The target was a bacterial RsbT co-antagonist protein RsbRD N-terminal domain-containing protein.

Target sequence: MWGLWRTGAGSAEPSHKGAETMVLSNKLVALIERNADQLTKRWLDIVRTHENTPTYHTYDEDKLYDRAFSVYSQLGKWLSAASTSEEVKTIYTELGGQRRKEGFKISELLEALLITRQVLWTKVESEGLLDTALHLNQALELNDRISAFFDRCAVYAAQVYESESP

Starting minibinder sequence: SSEQAQAEILREIADDLQDNYGFFLSPDYMRELYAVLRAAVPKHYAEAVARIGGGDPEAVRKAATRAVYKEVRQAVFDVNRREREQ

Here is the predicted structure of the unmutated complex.
């Protein structure tokens, strides 16, 4: 993997540009967290009608709300925890097992995670934060963090479904 | 029974709180949320009985559970906001 190569071959010290990108990224995360109720409601409207999430159409709305709300309202903590894959792995391994016992198919869980990310990204776009080259670079860095987080969640959930159900 | 139904509501929502928020929130904030939950269950159960009547225990339980979720959800929102401001 590139970890050793990155530290040995491509070590360029961070510039002030890197610090400015992180500061804006944190402000975008705070925006999402402050709007978690709105985003959760949008997520609910989508999963309750989406053709690929049929179990979500009749599942307990209060439980669904809290599941999505916990992601949006704690987004900064999730993204920071993504620096240690063991924390995310433990959490989503346990959640994946619970979702399977509740009757969700793996394809539905994965679609719901995709929708979680789509709703989040649509909010970032709607704030007009992609209009300059600086803002675009900052948004791309945020997107990398968000994608890495959701992709790891999807992998860990899938592994649990495969290992607990022959 | 009413006591059994309230205990089940409490357990269900307490498990959800731990599963959804317990990894990242401090123990002090989690204790605050559990205290809100403990107070909310008997209050909303009694209100549901008064409004609906004891003849439909499933309707009472469903109404009480929904009301408890709403109150606990507001408490979670407030805790998350206070923690961000630290």
């Amino acid at each position: 993997m590139w970890g050793l190569w990155r530290t040995g071959a491509g070590s360029a010290e961070p510039s002030h540009k890197g610090a400015e990108t992180m500061v804006l990224s944190n402000k975008l995360v705070a925006l999402i967290e402050r709007n978690a109720d709105q985003l959760t409601k949008r997520w609910l409207d989508i999963v309750r009608t989406h053709e690929n999430t049929p179990t979500y159409h009749t599942y307990d709305e209060d439980k669904l709300y809290d599941r999505a709300f916990s992601v949006y309202s704690q987004l900064g903590k999730w993204l920071s925890a993504a620096s240690t894959s063991e924390e995310v792995k433990t959490i989503y391994t346990e959640l994946g097992g619970q979702r399977r016992k509740e009757g969700f198919k793996i394809s539905e869980l994965l679609e719901a995670l995709l929708i979680t990310r789509q709703v989040l990204w649509t909010k970032v776009e709607s704030e007009g934060l992609l209009d300059t080259a600086l803002h675009l670079n900052q948004a791309l860095e945020l997107n990398d963090r968000i994608s890495a987080f959701f992709d790891r969640c999807a992998v860990y959930a899938a592994q649990v479904y495969e290992s607990e159900s022959p | 029974s009413s006591e059994q139904a309230q205990a089940e509501i409490l357990r269900e929502i307490a498990d959800d709180l731990q599963d959804n928020y317990g990894f990242f929130l401090s123990p002090d904030y989690m204790r605050e949320l559990y205290a809100v939950l403990r107070a909310a269950v008997p209050k909303h159960y009694a209100e549901a009985v008064a409004r609906i009547g004891g003849g439909d225990p499933e309707a009472v339980r469903k109404a009480a559970t929904r009301a408890v979720y709403k109150e606990v959800r507001q408490a979670v929102f407030d805790v998350n906001r206070r923690e961000r401001e630290q």

All structures and outcomes described here were computational predictions, and none was tested by experiment.

## Variant 1: Arg81→Met

According to the prediction, Arg81→Met made the binder no better or worse at holding the target. Arg81, in helix 3 of the binder, had no persistent contact with the target, and neither did the methionine that replaced it. The position therefore seemed to contribute little, and the starting design remained the parent.

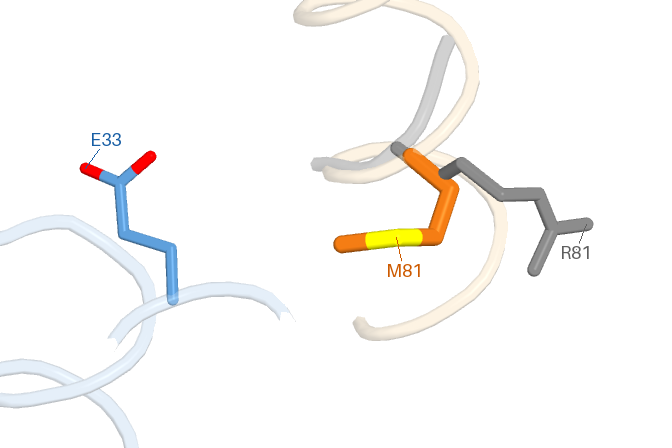
Arg81→Met is shown with target Glu33, with the old side chain in gray, the new one in orange and the target's residues in blue. Throughout, dashed lines are the polar contacts of just the one model drawn; some don't hold up in repeat predictions, and the text doesn't count them.

## Variant 2: Phe24→Met + Arg84→Val

Phe24→Met + Arg84→Val was notable for impairing predicted binding. In the parent, Phe24 in helix 1 rested against target Gln74, Lys77, Trp78 and Ala81 and made a backbone hydrogen bond to Lys77, while Arg84 in helix 3 formed a salt bridge with target Glu33. The variant could not be placed reliably on the target. Methionine is more flexible than an aromatic ring and valine cannot form a salt bridge, so either change could have been responsible. Neither was kept.

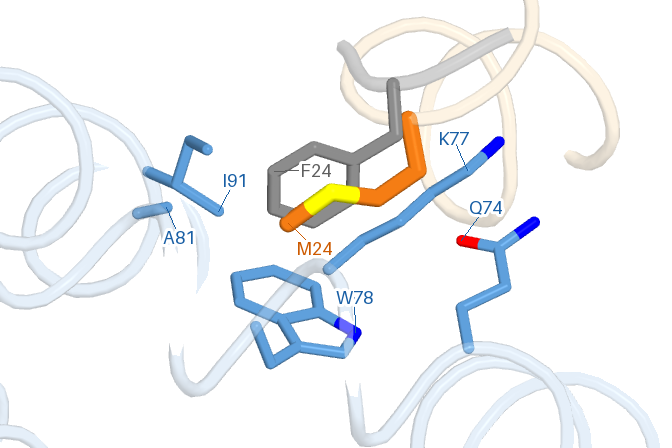
Phe24→Met is shown with target Gln74, Lys77, Trp78, Ala81 and Ile91.

## Variant 3: Tyr21→Phe

The effect of Tyr21→Phe was a large reduction in predicted binding. Tyr21, in helix 1, lay against target Ser70 and Gln74, but with phenylalanine there the binder's position became uncertain. Only a hydroxyl group had been removed, which suggested that this polar part of the target favored a ring with a polar tip. The parent showed no hydrogen bond from that hydroxyl, however, so its contacts did not fully explain the loss. Tyrosine was retained.

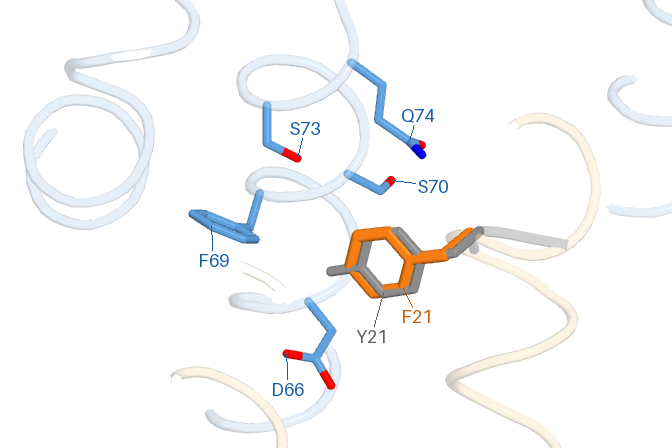
Tyr21→Phe is shown with target Asp66, Phe69, Ser70, Ser73 and Gln74.

## Variant 4: Phe23→Glu + Arg84→Asp

In this binder, Phe23→Glu + Arg84→Asp sharply reduced predicted binding. Phe23 in helix 1 had contacted target Glu87 and Ile91, and Arg84 had paired with target Glu33. No dependable arrangement emerged for the variant. Each change put a carboxylate where a target glutamate lay close by, making charge repulsion a plausible cause at either site. Their effects could not be separated, and both were discarded.

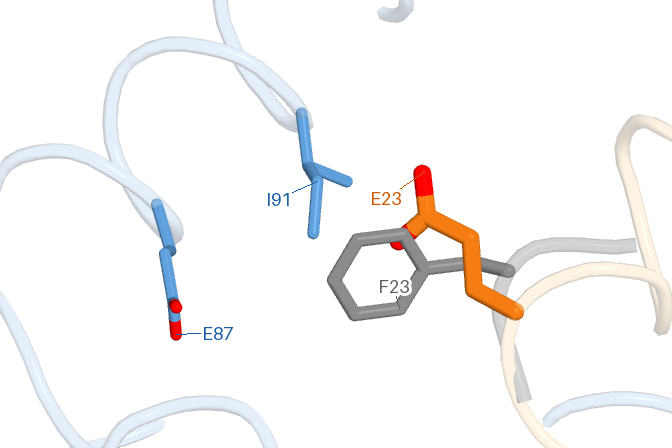
Phe23→Glu is shown with target Glu87 and Ile91.

## Variant 5: Glu83→Thr

The predicted affinity with Glu83→Thr trailed that of the parent. Glu83, in helix 3, had formed a salt bridge with target Lys77, whereas the threonine variant had no well-defined position on the target. Threonine is short, uncharged and less suited to a helix than glutamate. The loss of the ion pair was the simplest explanation, and Glu83 stayed.

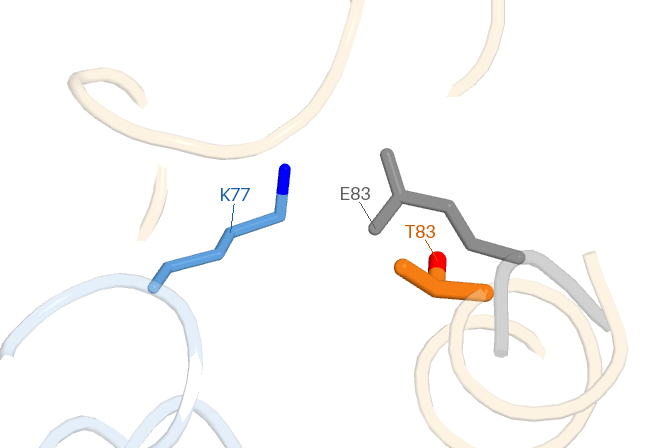
Glu83→Thr is shown with target Lys77.

## Variant 6: Arg73→Leu + Asn80→Leu

According to the prediction, Arg73→Leu + Asn80→Leu made the binder much worse at holding the target. Both residues lay in helix 3. Arg73 had formed salt bridges with target Asp62 and Asp66 and leaned against Tyr65, while Asn80 had hydrogen-bonded to target Ser73. Leucine can supply neither kind of polar interaction, and the variant's placement was unreliable. Leaving the target's polar groups without partners was probably costly, although the share due to each change was unknown. The parent was unchanged.

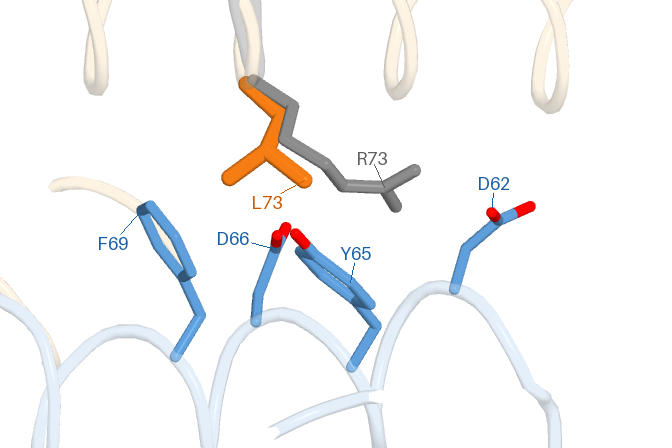
Arg73→Leu is shown with target Asp62, Tyr65, Asp66 and Phe69, with the variant superimposed on the parent's pose.

## Variant 7: Val76→Ser + Phe77→Leu

Val76→Ser + Phe77→Leu was of interest in that it impaired predicted binding. In helix 3 of the parent, Phe77 sat against target Phe69, and Val76 grazed the same ring. The variant's contacts could not be established. Serine is small and polar, and leucine lacks a flat aromatic face, so together they may have covered this hydrophobic spot less well. Neither change was adopted.

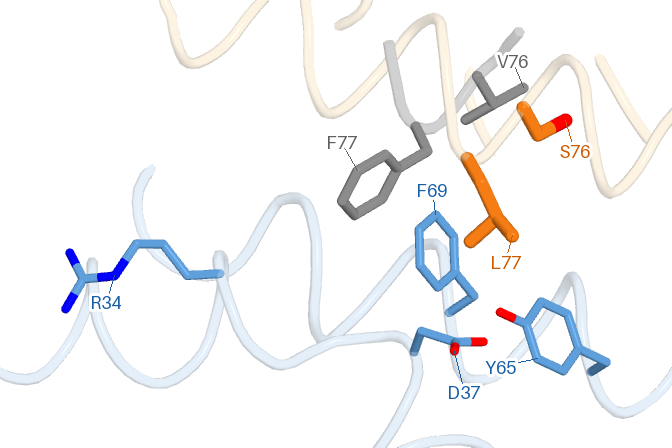
Val76→Ser + Phe77→Leu is shown with target Arg34, Asp37, Tyr65 and Phe69.

## Variant 8: Phe23→Arg

In essence, Phe23→Arg boosted predicted binding. Where phenylalanine had touched target Glu87 and Ile91, arginine kept only the contact with Ile91. Elsewhere, binder Tyr21 gained a hydrogen bond to target Asp66, while binder Arg73 lost its salt bridge to that aspartate and binder Asn80 lost its hydrogen bond to target Ser73.

Arginine may have suited the site because its aliphatic stem could cover the isoleucine while its positive tip complemented the nearby target Glu87 and Glu94, although no salt bridge appeared in this variant. That reading also fitted the poor result of the pair containing Phe23→Glu. This variant became the parent.

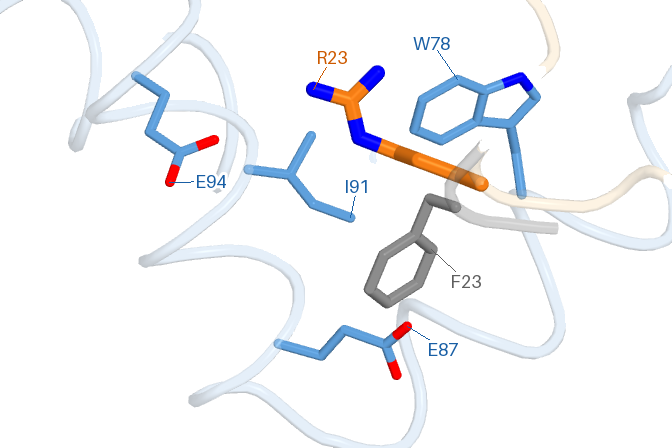
Phe23→Arg is shown with target Trp78, Glu87, Ile91 and Glu94.

## Variant 9: Tyr69→Arg + Arg81→Met

In this binder, Tyr69→Arg + Arg81→Met reduced predicted binding. Tyr69 in helix 3 had rested against target Asp62. Arg69 instead formed a salt bridge with target Asp66 and came near the like charge of Lys63, while Met81 only brushed target Glu33. Binder Arg73 regained its bridge to Asp66, but binder Asn20 lost contact with that aspartate, Tyr21 lost its hydrogen bond to it, and Val76 drew away from target Phe69. Since Arg81→Met had been neutral in the starting design, Tyr69→Arg was the likelier cause. Both changes were dropped.

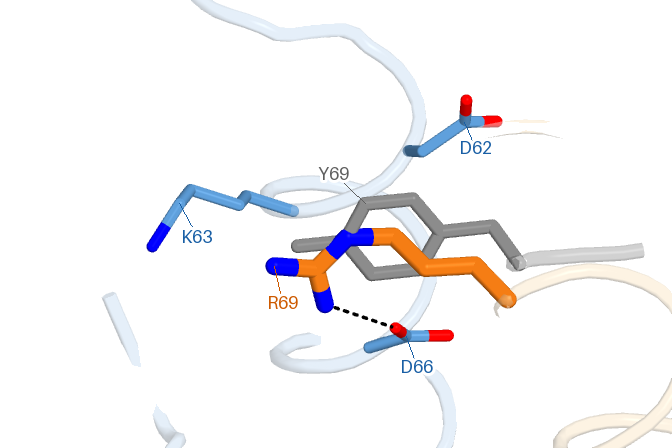
Tyr69→Arg is shown with target Asp62, Lys63 and Asp66.

## Variant 10: Arg66→Leu

The affinity predicted for Arg66→Leu fell far below that of the parent. Binder Arg66, in helix 3, had made only marginal contact with target Asp62, yet the leucine variant could not be positioned with any certainty. So slight a contact did not account for so large an effect. Electrostatic attraction extends beyond direct contact, and the arginine may have helped orient the binder toward this acidic patch. It was retained.

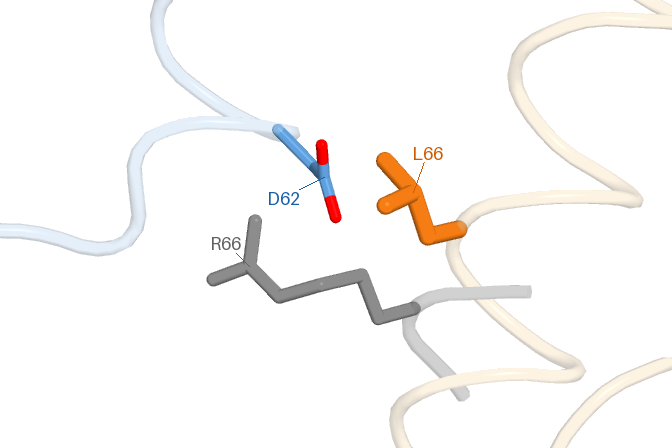
Arg66→Leu is shown with target Asp62.

## Variant 11: Phe24→Met + Tyr69→Arg

According to the prediction, Phe24→Met + Tyr69→Arg made the binder worse at holding the target. Met24 preserved the backbone hydrogen bond to target Lys77 and the contacts with Lys77 and Trp78, but not those with Gln74 and Ala81. Arg69 touched target Asp62 and the like-charged Lys63, and it formed a salt bridge with Asp66, as did binder Arg73.

Binder Asn20 and Tyr21 shifted toward target Ser70 and Gln74, respectively, giving up their interactions with Asp66, and Tyr21 also left target Phe69. The rearrangement resembled that in variant 9 and again cast suspicion on Arg69, without isolating it. The parent stood.

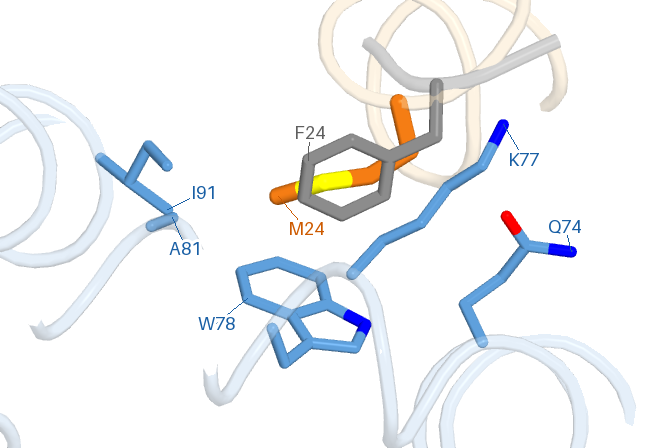
Phe24→Met is shown with target Gln74, Lys77, Trp78, Ala81 and Ile91.

## Variant 12: Asp19→Glu + Phe24→Met

Asp19→Glu + Phe24→Met was notable for improving predicted binding. Asp19, in helix 1, had scarcely reached target Gln98. Glutamate, longer by a methylene group, lay against target Leu95 and formed a salt bridge with Arg99, though it also approached the like-charged Glu102. Met24 kept the phenylalanine's contacts with target Gln74, Lys77 and Trp78, including the backbone hydrogen bond, but lost Ala81. Binder Asn20 gained a backbone hydrogen bond to target Ser70, and Tyr21 settled against target Asp66.

The longer reach of Glu19 offered an attractive explanation, but neither change was tested alone. Both were carried into the new parent.

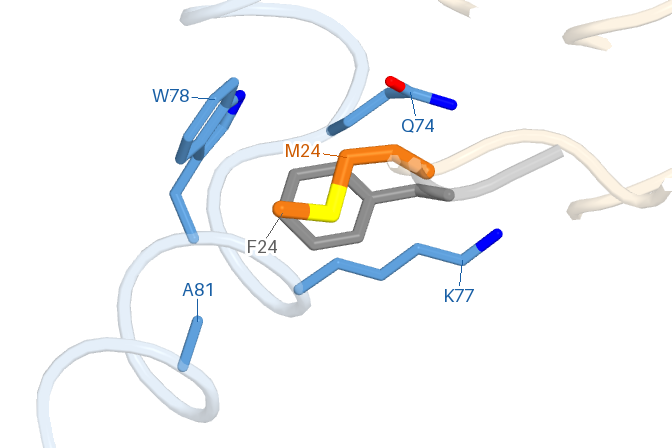
Phe24→Met is shown with target Gln74, Lys77, Trp78 and Ala81.

## Variant 13: Tyr69→Arg

What Tyr69→Arg did on its own was to reduce predicted binding greatly. Arg69 kept the tyrosine's contact with target Asp62 and, along with binder Arg73, bridged to target Asp66. Binder Asn20 and Tyr21 gained contacts with target Ser70 and Gln74, respectively, but both lost their hydrogen bonds, Asn20 to Ser70 and Tyr21 to Asp66. Asn20 also moved off Asp66.

In every variant containing Arg69, the helix 3 arginines thus appeared to capture Asp66 at the expense of helix 1. The added salt bridges seemed a poor exchange for the interactions they displaced, and Tyr69 was kept.

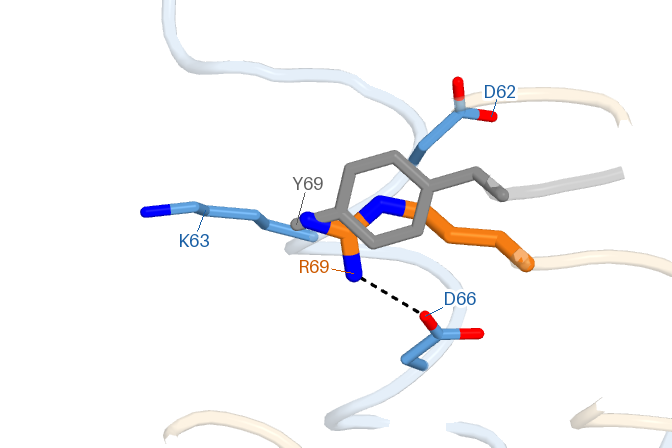
Tyr69→Arg is shown with target Asp62, Lys63 and Asp66.

## Variant 14: Asp16→Asn

In this binder, Asp16→Asn boosted predicted binding. Asp16, in helix 1, had formed a salt bridge with target Lys63, whereas Asn16 hydrogen-bonded to target Asp66. The salt bridge from binder Glu12 to Lys63 also disappeared. Asparagine has nearly the same shape as aspartate but is neutral and can donate a hydrogen bond. It probably relieved repulsion near Asp66 while strengthening the hold of helix 1 on that residue. This variant became the parent.

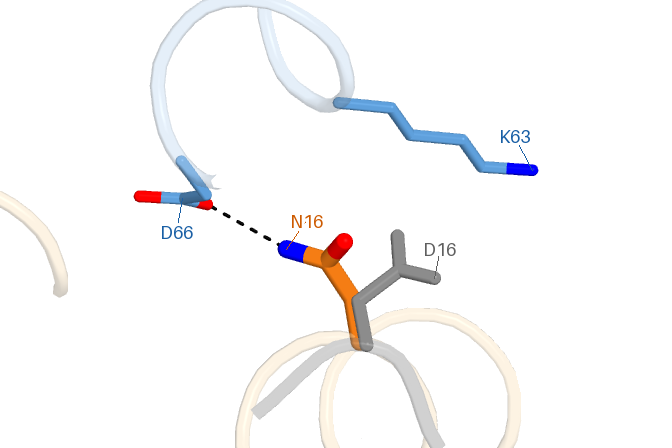
Asp16→Asn is shown with target Lys63 and Asp66.

## Variant 15: Tyr21→Asn

The predicted affinity conferred by Tyr21→Asn trailed that of the parent by a wide margin. Tyr21 had hydrogen-bonded to target Asp66 and lain against Asp66, Phe69 and Ser70. The shorter asparagine made only a hydrogen bond to target Gln74. In helix 3, binder Arg73 regained its bridge to Asp66, but Arg66 lost contact with target Asp62, and Phe77 with target Asp37 and Tyr65. Together with Tyr21→Phe, this suggested that the site needed both the ring and its hydroxyl. The change was rejected.

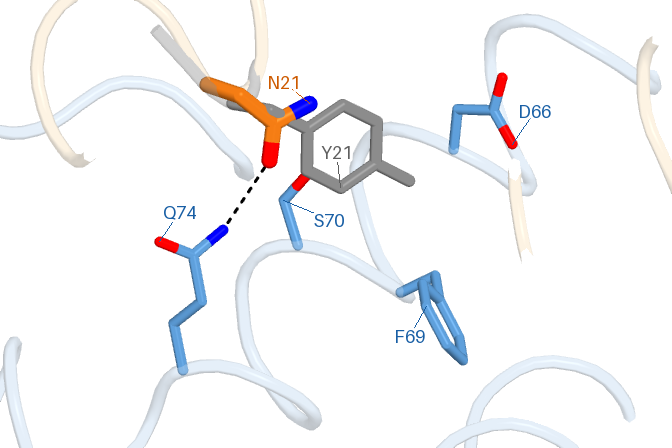
Tyr21→Asn is shown with target Asp66, Phe69, Ser70 and Gln74.

## The final design and the target's preferences

The best design was variant 14, which carried Asp16→Asn + Asp19→Glu + Phe23→Arg + Phe24→Met. Its interface was modelled with confidence, and it was predicted to bind far better than the starting design.

Final sequence: SSEQAQAEILREIADNLQENYGRMLSPDYMRELYAVLRAAVPKHYAEAVARIGGGDPEAVRKAATRAVYKEVRQAVFDVNRREREQ

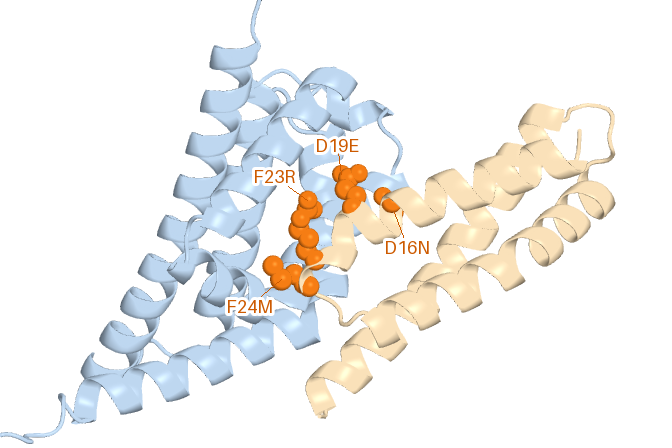
The whole final complex is shown with the target in pale blue, the binder in pale orange and the side chains that differ from the start as orange spheres.

In helix 1, the predictions favored a neutral hydrogen-bond donor at position 16 and tyrosine at 21, both engaging target Asp66, with Asn20 alongside. They also favored a long, positive side chain at 23, where arginine covered target Ile91 and, in the final complex, paired with Glu94. Glutamate at 19, reaching target Leu95 and Arg99, and methionine at 24, against target Lys77 and Trp78, were supported only as a pair.

In helix 3, the predictions favored Arg66 and Tyr69 beside target Asp62, and an acidic residue at 83 for target Lys77. Evidence from paired changes also supported Arg73 near target Asp62, Val76 and Phe77 over target Phe69, a polar residue at 80 and arginine at 84, while position 81 appeared tolerant. The changes to avoid, on these predictions, were replacing Tyr21, stripping charge from positions 66 or 83, placing acidic side chains near the target's glutamates at both 23 and 84, and adding an arginine at 69, which seemed to compete with helix 1 for target Asp66.